# Reading a nanobody's interface with a bacterial DUF6876 protein

The target was a bacterial protein containing a DUF6876 domain, and the binder was a nanobody of 119 residues.

Target sequence, possibly one domain of the full protein: MLTESGLRQFTGTTQWFRHLSGYLYTDGVQYVAEQGGAYWLLDKILFITRAKARLQEFGVWKLSVREDHTAQLVCEDGNYHKLYDEKIDWTDFPLKKIELWFENGVLILPSEH

Starting nanobody: QVQLQESGGGLVQAGGSLRLSCAASGYDFSSSINGWYRQAPGKEREFVAAIFSNGSAVYADSVKGRFTISRDNAKNTVYLQMNSLKPEDTAVYYCAAQVISRTGPRNYWGQGTQVTVSS

The two are predicted to dock like this:
Amino acid sequence: MLTESGLRQFTGTTQWFRHLSGYLYTDGVQYVAEQGGAYWLLDKILFITRAKARLQEFGVWKLSVREDHTAQLVCEDGNYHKLYDEKIDWTDFPLKKIELWFENGVLILPSEH
Amino acid sequence: QVQLQESGGGLVQAGGSLRLSCAASGYDFSSSINGWYRQAPGKEREFVAAIFSNGSAVYADSVKGRFTISRDNAKNTVYLQMNSLKPEDTAVYYCAAQVISRTGPRNYWGQGTQVTVSS
Repeated sequence: MLTESGLRQFTGTTQWFRHLSGYLYTDGVQYVAEQGGAYWLLDKILFITRAKARLQEFGVWKLSVREDHTAQLVCEDGNYHKLYDEKIDWTDFPLKKIELWFENGVLILPSEH
Repeated sequence: QVQLQESGGGLVQAGGSLRLSCAASGYDFSSSINGWYRQAPGKEREFVAAIFSNGSAVYADSVKGRFTISRDNAKNTVYLQMNSLKPEDTAVYYCAAQVISRTGPRNYWGQGTQVTVSS
């Protein structure tokens, strides 16, 4: 089960996984995908990043889940400028919010920076 | 066992169109991500397009507006419609899939189909 306390255990990374996009993600991000049922989120982030050169340098990806199970997926640069914004029609993602960073070809948790 | 087989490649004049197909078997096609990559001689394999299980798609900037990826879950087939072809589109095109297995996501590739665009 994905929890906020479970996320905090990932303060560095010892393992990377190759995604079909050609990018990597960490064991902390895999924890989110497996425990949160969120491989769809990884797929969206990484394929959108592969497709759009402006996202490939650095991105702060934020998913916010509403009480009605809709969600908003946003990517910002390091200065809070919005680079991507998409409404998700339905998700059962178990947390109200999650933040993932894309940096140097790798998707990471902020705590793994 | 997972199998991906591309078809529909060939020789076409610049400005023309081609439709590639990728027949998939051995996994749950409707819940998987499928995509197309291409590789020109002497170059690295390049992302072209991907289609998500919900039917939405993403495209590389170089093909946006000219190529359309689609899927037919009843036929376990993903397509790439290529319009307004340019000589720069000449490459071997590979179908790709990401399948969730018991040991995590696994990536699979077809053998490729040649597309040649003459001027």

The site on the target was largely helical. It offered hydrophobic surface at Tyr39, Trp40, Phe47, Ile48 and Ala51, with the charges of Asp43 and Lys44 among them. Nearby, a strand carrying Arg18 and His19 led into a loop at Leu20.

All structures and binding changes described here were predicted by computer rather than measured in the lab. Each variant was built on, and compared with, the best design so far, called the parent. Mutated residues always belong to the nanobody, which is numbered sequentially rather than by an antibody scheme.

## 1. Ile33→Leu, Ser56→Lys, Tyr59→Lys and Ile100→Thr

These mutations spanned all three binding loops, or CDRs. Ile33 rested against target Asp43 and Phe47, and Ile100 against target Tyr39. Ser56 and Tyr59 only grazed the target's Lys44 and Ala51, respectively.

Together, the changes likely made the nanobody neither tighter nor looser, and the starting design remained the parent. Leu33 kept the same partners and Lys59 stayed marginal, while Lys56 and Thr100 made no lasting contact. The contact lost at position 100 apparently mattered little here.

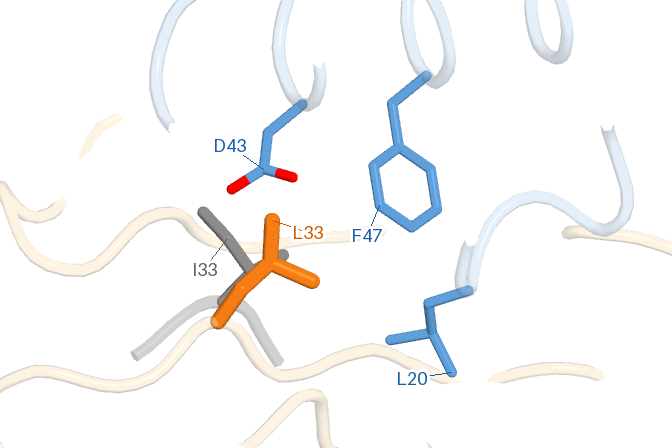
Ile33→Leu, with the old side chain in gray, the new one in orange, and target Leu20, Asp43 and Phe47 in blue. The close-ups each come from a single predicted structure, whose polar contacts are dashed; only those that persist from model to model count as bonds in the text.

## 2. Gln98→Arg and Pro105→Ala

In CDR3, Gln98 lay against target Leu20, and Pro105 against target Tyr39.

When the pair was modeled, the complex was stabilized, and this variant became the parent. Arg98 retained the Leu20 contact, hydrogen-bonded to target His19 and formed a salt bridge with target Asp43, which the binder's Phe52 stopped touching. Ala105 still met Tyr39. The new polar bonds plausibly explained the gain, although neither mutation was tested alone.

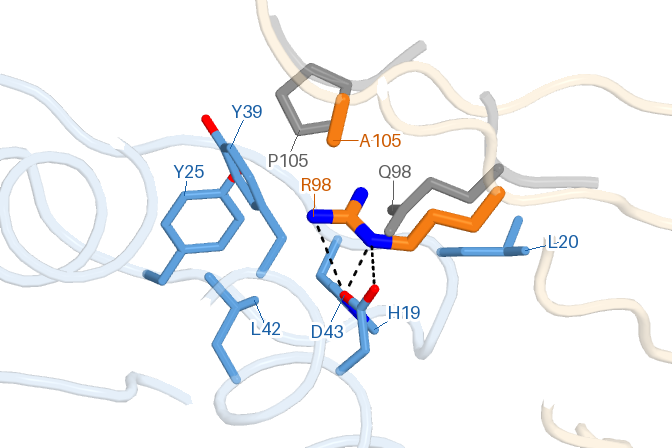
Gln98→Arg and Pro105→Ala among target His19, Leu20, Tyr39 and Asp43.

## 3. Phe52→Thr

The ring of Phe52, in CDR2, leaned on target Lys44 and Phe47.

Following Phe52→Thr, the nanobody was predicted to bind more weakly, so the parent was kept. Thr52 had no consistent contact with the target, probably because its short side chain could not span the gap that the ring had filled.

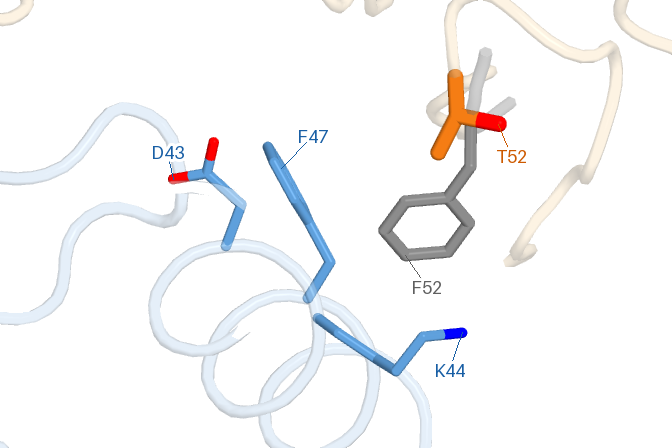
Phe52→Thr with target Asp43, Lys44 and Phe47.

## 4. Val58→Trp and Ala105→Phe

Two small side chains became aromatic. Val58 in CDR2 had touched target Phe47 and Ala51, and Ala105 had touched target Tyr39.

Under these mutations, the modeled interaction was strongly disfavored, and both were dropped. The nanobody could not be placed reliably on the target, leaving no new contacts to interpret. One or both rings may have been too bulky.

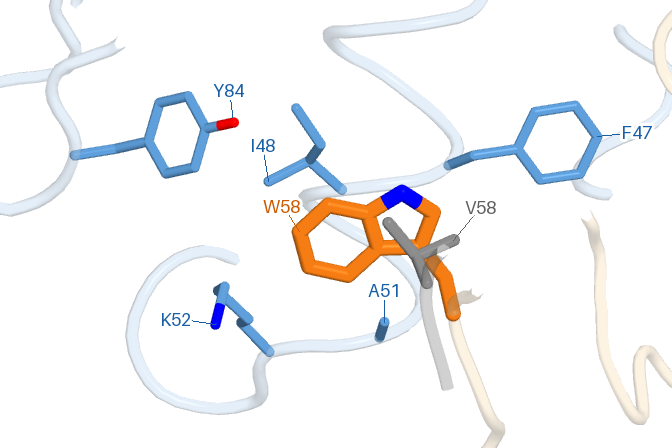
Val58→Trp with target Phe47, Ile48, Ala51 and Lys52.

## 5. Tyr59→Arg and Ala96→Ser

Tyr59 only brushed target Ala51, while Ala96, at the base of CDR3, sat against target Leu20.

Given these changes, the variant was expected to fall short of the parent and was set aside. Both new residues kept the old contacts, but the binder's Asn107 lost a hydrogen bond to the backbone of target Arg18. A hydroxyl beside the greasy Leu20 may have been costly, though Arg59 could also have contributed.

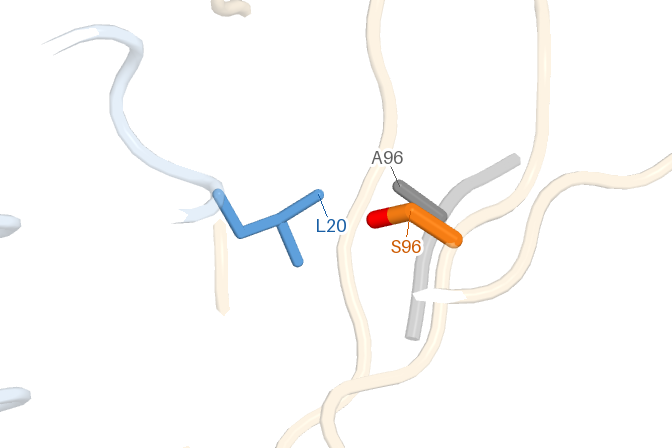
Ala96→Ser beside target Leu20.

## 6. Asn107→Tyr

Asn107 in CDR3 touched target Leu20 as well as bonding to the backbone of target Arg18.

Asn107→Tyr likely made the nanobody a much looser binder, and the parent stood. Tyr107 lay across target Arg18, His19 and Leu20 without the backbone bond. The binder's Arg98 also lost its hold on His19 and Leu20, although its Phe52 regained target Asp43. The ring seemed to disrupt a polar network that extra packing could not replace.

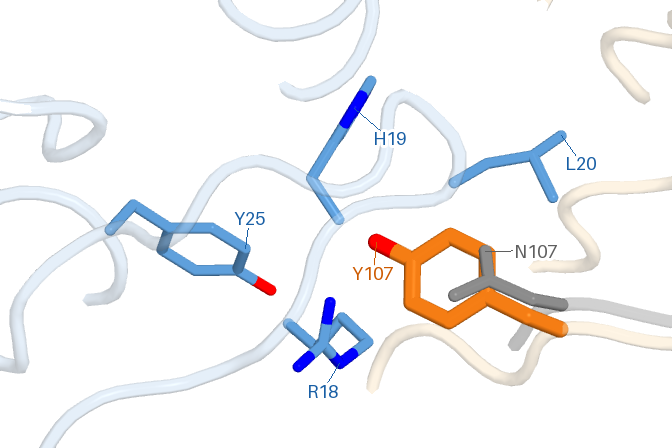
Asn107→Tyr with target Arg18, His19, Leu20 and Tyr25.

## 7. Ile33→Asp

Ile33 in CDR1 contacted both the acidic Asp43 and the aromatic Phe47 of the target.

When Ile33→Asp was modeled, the complex was destabilized, so isoleucine stayed. Asp33 gave up that packing and put a negative charge near Asp43, suggesting repulsion. The binder's own Phe47 also parted from target Phe47, and its Arg98 lost the hydrogen bond to target His19.

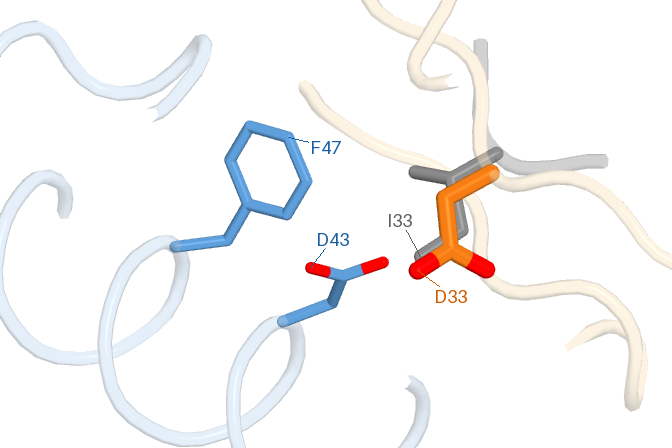
Ile33→Asp next to target Asp43 and Phe47.

## 8. Ile33→Thr

The same isoleucine, resting on target Asp43 and Phe47, was replaced by a smaller branched residue with a hydroxyl group.

Following Ile33→Thr, predicted binding was much stronger, and the variant became the parent. Thr33 kept both contacts and added a hydrogen bond to Asp43. In the binder's CDR2, Phe52 and Val58 reached target Ile48, and Ser56 hydrogen-bonded to target Lys44. Threonine apparently suited both neighbors, offering a hydroxyl to the acid and a methyl to the ring. Leucine had offered only packing, and aspartate a like charge.

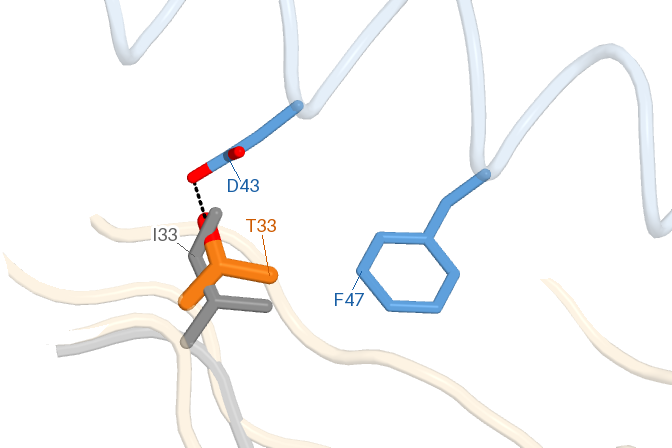
Ile33→Thr next to target Asp43 and Phe47.

## 9. Ser56→Asp, Arg98→Pro, Ile100→Leu and Gly104→Leu

Ser56 bonded to target Lys44, while Arg98 now bonded to target His19 and Tyr25 besides pairing with Asp43. Ile100 met target Tyr39, and Gly104 skimmed target Glu34 and Tyr39.

With these four mutations, the computed interaction was heavily disfavored, and none was kept. Pro98 held only target Leu20. Asp56 formed a salt bridge with Lys44 but approached the like charge of target Glu86. Leu100 kept Tyr39, and Leu104 found no steady partner. The binder's Ala105 lost its packing, and its Asn107 the bond to target Arg18. Stripping the polar bonds from position 98 was one plausible cause among several.

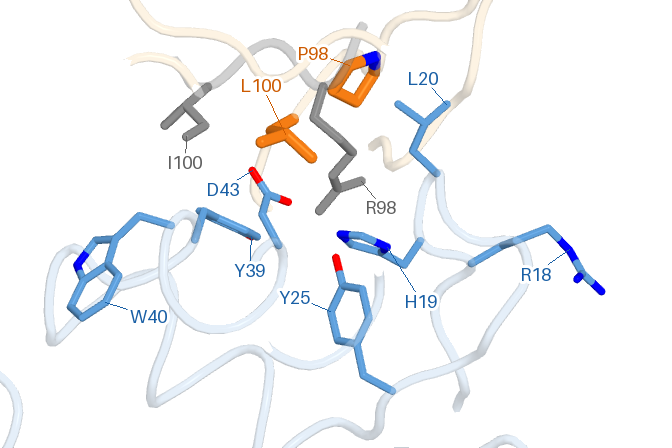
Arg98→Pro and Ile100→Leu with target His19, Leu20, Tyr25, Tyr39 and Asp43.

## 10. Asn54→Asp, Val58→Ile, Arg98→Thr and Ala105→Leu

Asn54 hardly reached target Lys44 and Glu86, and Val58 covered target Phe47, Ile48 and Ala51. Arg98 engaged target His19, Leu20, Tyr25 and Asp43, while Ala105 touched target Tyr39.

Given this set, the variant was expected to surpass the parent, and all four mutations were carried forward. Asp54 formed a salt bridge with Lys44, despite lying near Glu86. Thr98 touched His19, Leu20 and Asp43, replacing the arginine's salt bridge with a hydrogen bond. Ile58 and Leu105 kept their predecessors' partners, though the binder's Phe52 lost target Ile48. The new charge pair or fuller packing may have helped, and position 98 evidently did not require a positive charge.

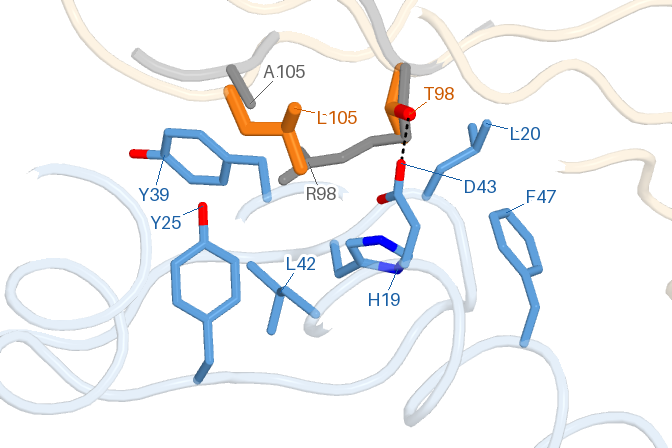
Arg98→Thr and Ala105→Leu with target His19, Leu20, Tyr39 and Asp43.

## 11. Asp54→Tyr and Ala97→Trp

Asp54 was paired with target Lys44, whereas Ala97 made only glancing contact with target Leu20.

The two mutations likely produced a far looser binder and were discarded. Tyr54 lay against Lys44 without a salt bridge, and Trp97 remained peripheral. The binder's Ser56 lost its bond to Lys44, and its Thr33 and Thr98 each lost some packing. The weakened hold on Lys44 may have been responsible, or tryptophan may have distorted CDR3.

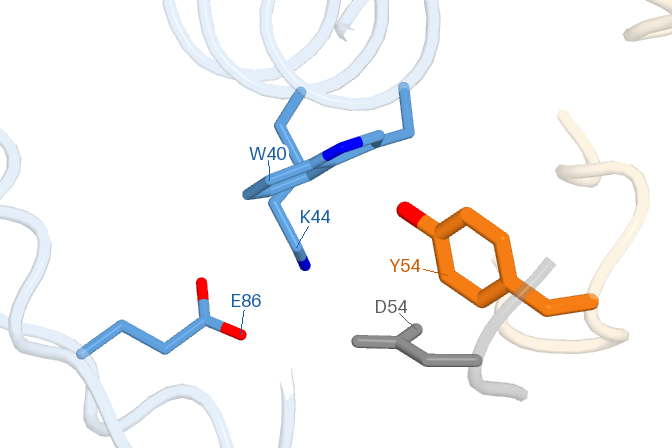
Asp54→Tyr with target Trp40, Lys44 and Glu86.

## 12. Ser56→Asp and Thr98→Leu

Both original residues carried hydroxyls, with Ser56 hydrogen-bonding to target Lys44 and Thr98 to target Asp43.

When these mutations were modeled, the complex was greatly destabilized, and the parent was retained. No trustworthy binding arrangement emerged, so any explanation is tentative. Leucine's side chain cannot hydrogen-bond, and Asp56 might have crowded negative charge near binder Asp54 and target Glu86.

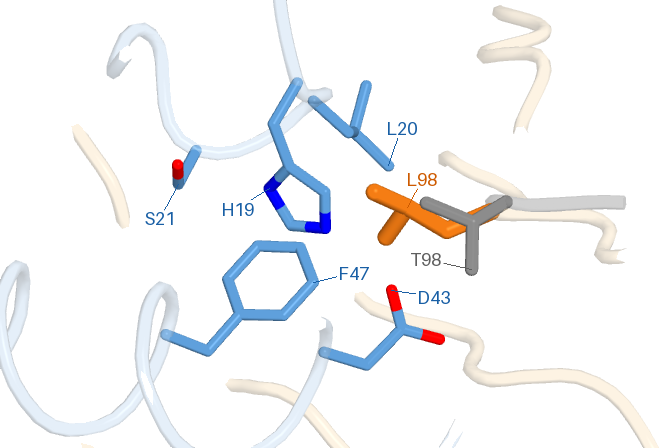
Thr98→Leu, laid onto the parent's pose, with target His19, Leu20, Asp43 and Phe47.

## 13. Phe52→Ile

In this parent, the ring of Phe52 spanned target Asp43, Lys44 and Phe47.

Following Phe52→Ile, the nanobody was predicted to bind far more weakly, and phenylalanine stayed. Ile52 reached Asp43 and Lys44 but missed the target's Phe47. The binder's Ile58 lost target Ala51, and its Thr98 lost both target His19 and the bond to Asp43. Together with the threonine result at position 52, this suggested a need for the ring's reach and flat shape.

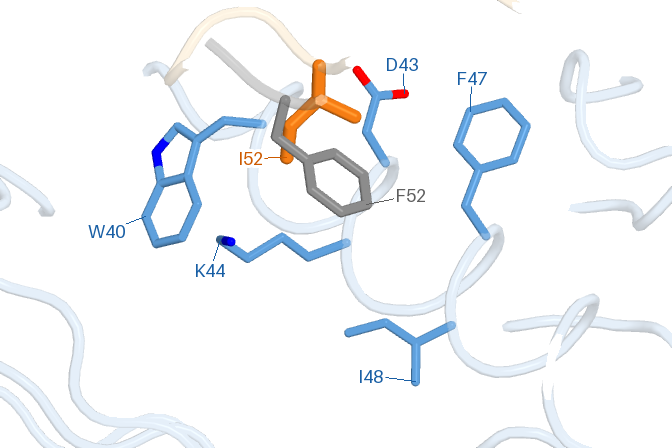
Phe52→Ile with target Trp40, Asp43, Lys44 and Phe47.

## 14. Ser53→Arg

Ser53 in CDR2 was scarcely in contact with target Trp40.

Under Ser53→Arg, the predicted interaction was essentially unaffected, and the parent did not change. Arg53 did settle against Trp40. Any benefit may have been offset by the cost of restraining a long, flexible side chain.

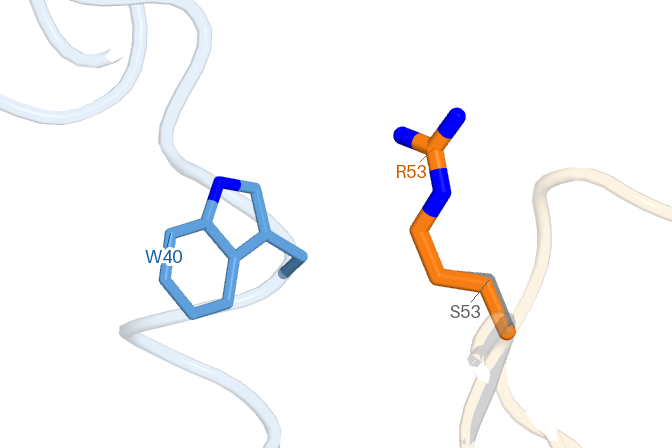
Ser53→Arg beside target Trp40.

## 15. Ser53→Arg, Ile58→Val, Gly104→Ser and Leu105→Ser

Ser53 grazed target Trp40, and Gly104 skimmed target Gln30, Glu34 and Tyr39. Ile58 sat on target Phe47, Ile48 and Ala51, and Leu105 on target Tyr39.

Given these mutations, the variant was expected to roughly equal the parent, which was kept. Arg53 again met Trp40, Val58 and Ser105 preserved the old contacts, and Ser104 stayed marginal. The binder's Phe52, Ile100 and Arg102 gained target Ile48, Trp40 and Gly37, respectively, while its Thr98 lost target His19. Smaller residues seemed acceptable at 58 and 105, at least in this combination.

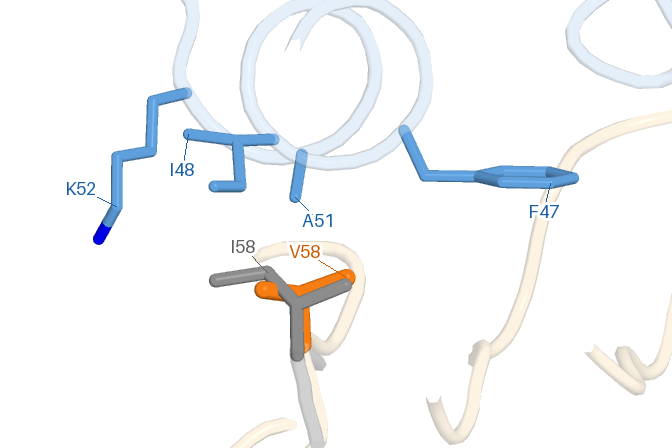
Ile58→Val with target Phe47, Ile48, Ala51 and Lys52.

## 16. Ile58→Val and Ala96→Phe

Ile58, on target Phe47, Ile48 and Ala51, was shortened again, while Ala96, on target Leu20, was enlarged.

The pair likely left binding neither tighter nor looser and was not adopted. Val58 lost Ala51, and Phe96 touched both Leu20 and target Phe47. Other packing shifted in both directions, and the binder's Asn107 lost its bond to target Arg18. Gains and losses appeared to cancel.

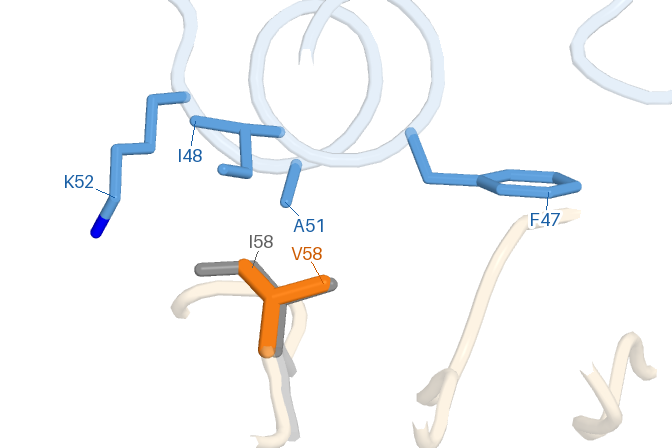
Ile58→Val near target Phe47, Ile48, Ala51 and Lys52.

## 17. Ser101→Ile

Ser101 in CDR3 had no regular partner on the target.

When Ile was modeled in its place, the complex was about as stable as before, and the parent remained. Ile101 made no lasting contact either, so its added hydrophobic surface presumably had nothing to bury itself against.

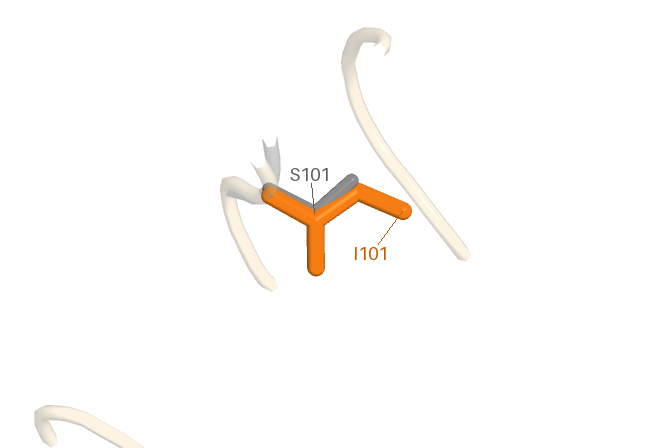
Ser101→Ile, with no target residue close enough to be drawn.

## 18. Phe52→Pro, Asp54→Phe, Ile58→Arg and Asn107→Arg

Phe52 and Ile58 covered the surface around target Phe47, and Asp54 paired with target Lys44. Asn107 hydrogen-bonded to the backbone of target Arg18 and Leu20.

Under this combination, interaction was predicted to be strongly disfavored, and the variant was dropped. Its position on the target was too uncertain to assign contacts. Replacing an aromatic anchor, a salt bridge, a hydrophobic contact and backbone bonds at once probably removed too much support.

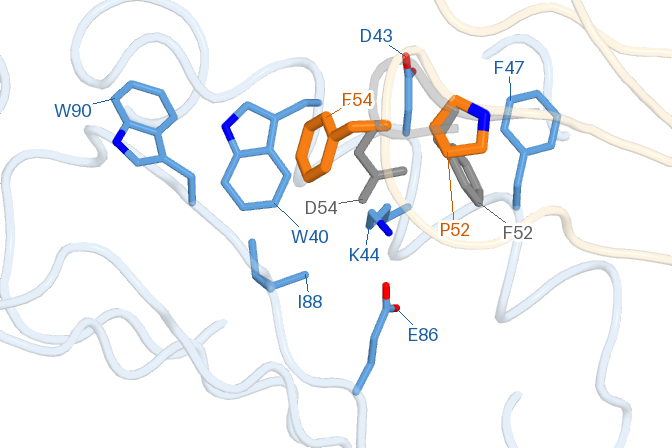
Asp54→Phe and Phe52→Pro, laid onto the parent's pose, with target Trp40, Asp43, Lys44, Phe47 and Glu86.

## The best design and what this target wants

Variant 10 ranked best overall, with predicted binding far better than the start's. It differed from the start by Ile33→Thr, Asn54→Asp, Val58→Ile, Gln98→Thr and Pro105→Leu, and its interface was modeled with confidence.

Final nanobody: QVQLQESGGGLVQAGGSLRLSCAASGYDFSSSTNGWYRQAPGKEREFVAAIFSDGSAIYADSVKGRFTISRDNAKNTVYLQMNSLKPEDTAVYYCAATVISRTGLRNYWGQGTQVTVSS

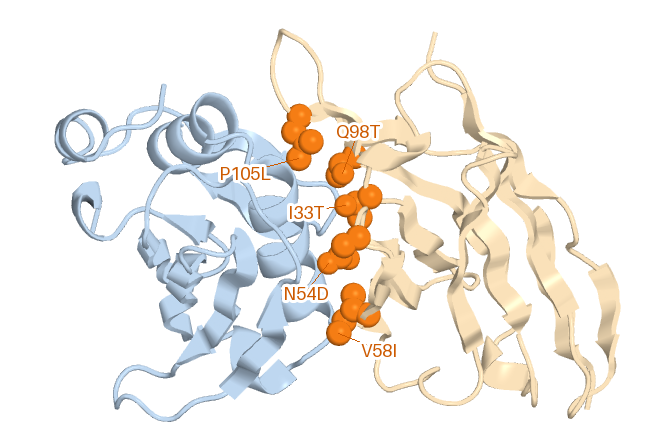
The final complex, with the target in pale blue, the nanobody in pale orange and side chains that differ from the start as orange spheres.

The predictions favored hydrogen-bond donors around target Asp43. Threonine at binder position 33 had the clearest support, giving a large gain on its own. Threonine or arginine at 98 also appeared suitable, as did Asp54 and Ser56 facing target Lys44, though those positions only changed alongside others.

Around target Phe47, the models favored phenylalanine at binder position 52 and a medium hydrophobic residue, isoleucine or valine, at 58. At the target's Arg18 to Leu20 segment, they favored the binder's Asn107 bonding to the backbone, with its Tyr37, Ala96 and Trp109 surrounding Leu20. Binder positions 53, 100, 101 and 105 were more forgiving.

The predictions argued most directly against an acid at binder position 33, loss of the ring at 52, and tyrosine at 107. Combined mutations also cast doubt on aspartate at 56, proline or leucine at 98, aromatics at 54, and tryptophan or arginine at 58. Extra contact alone did little for predicted binding, which benefited most from adding a well-matched polar bond while preserving the packing around it.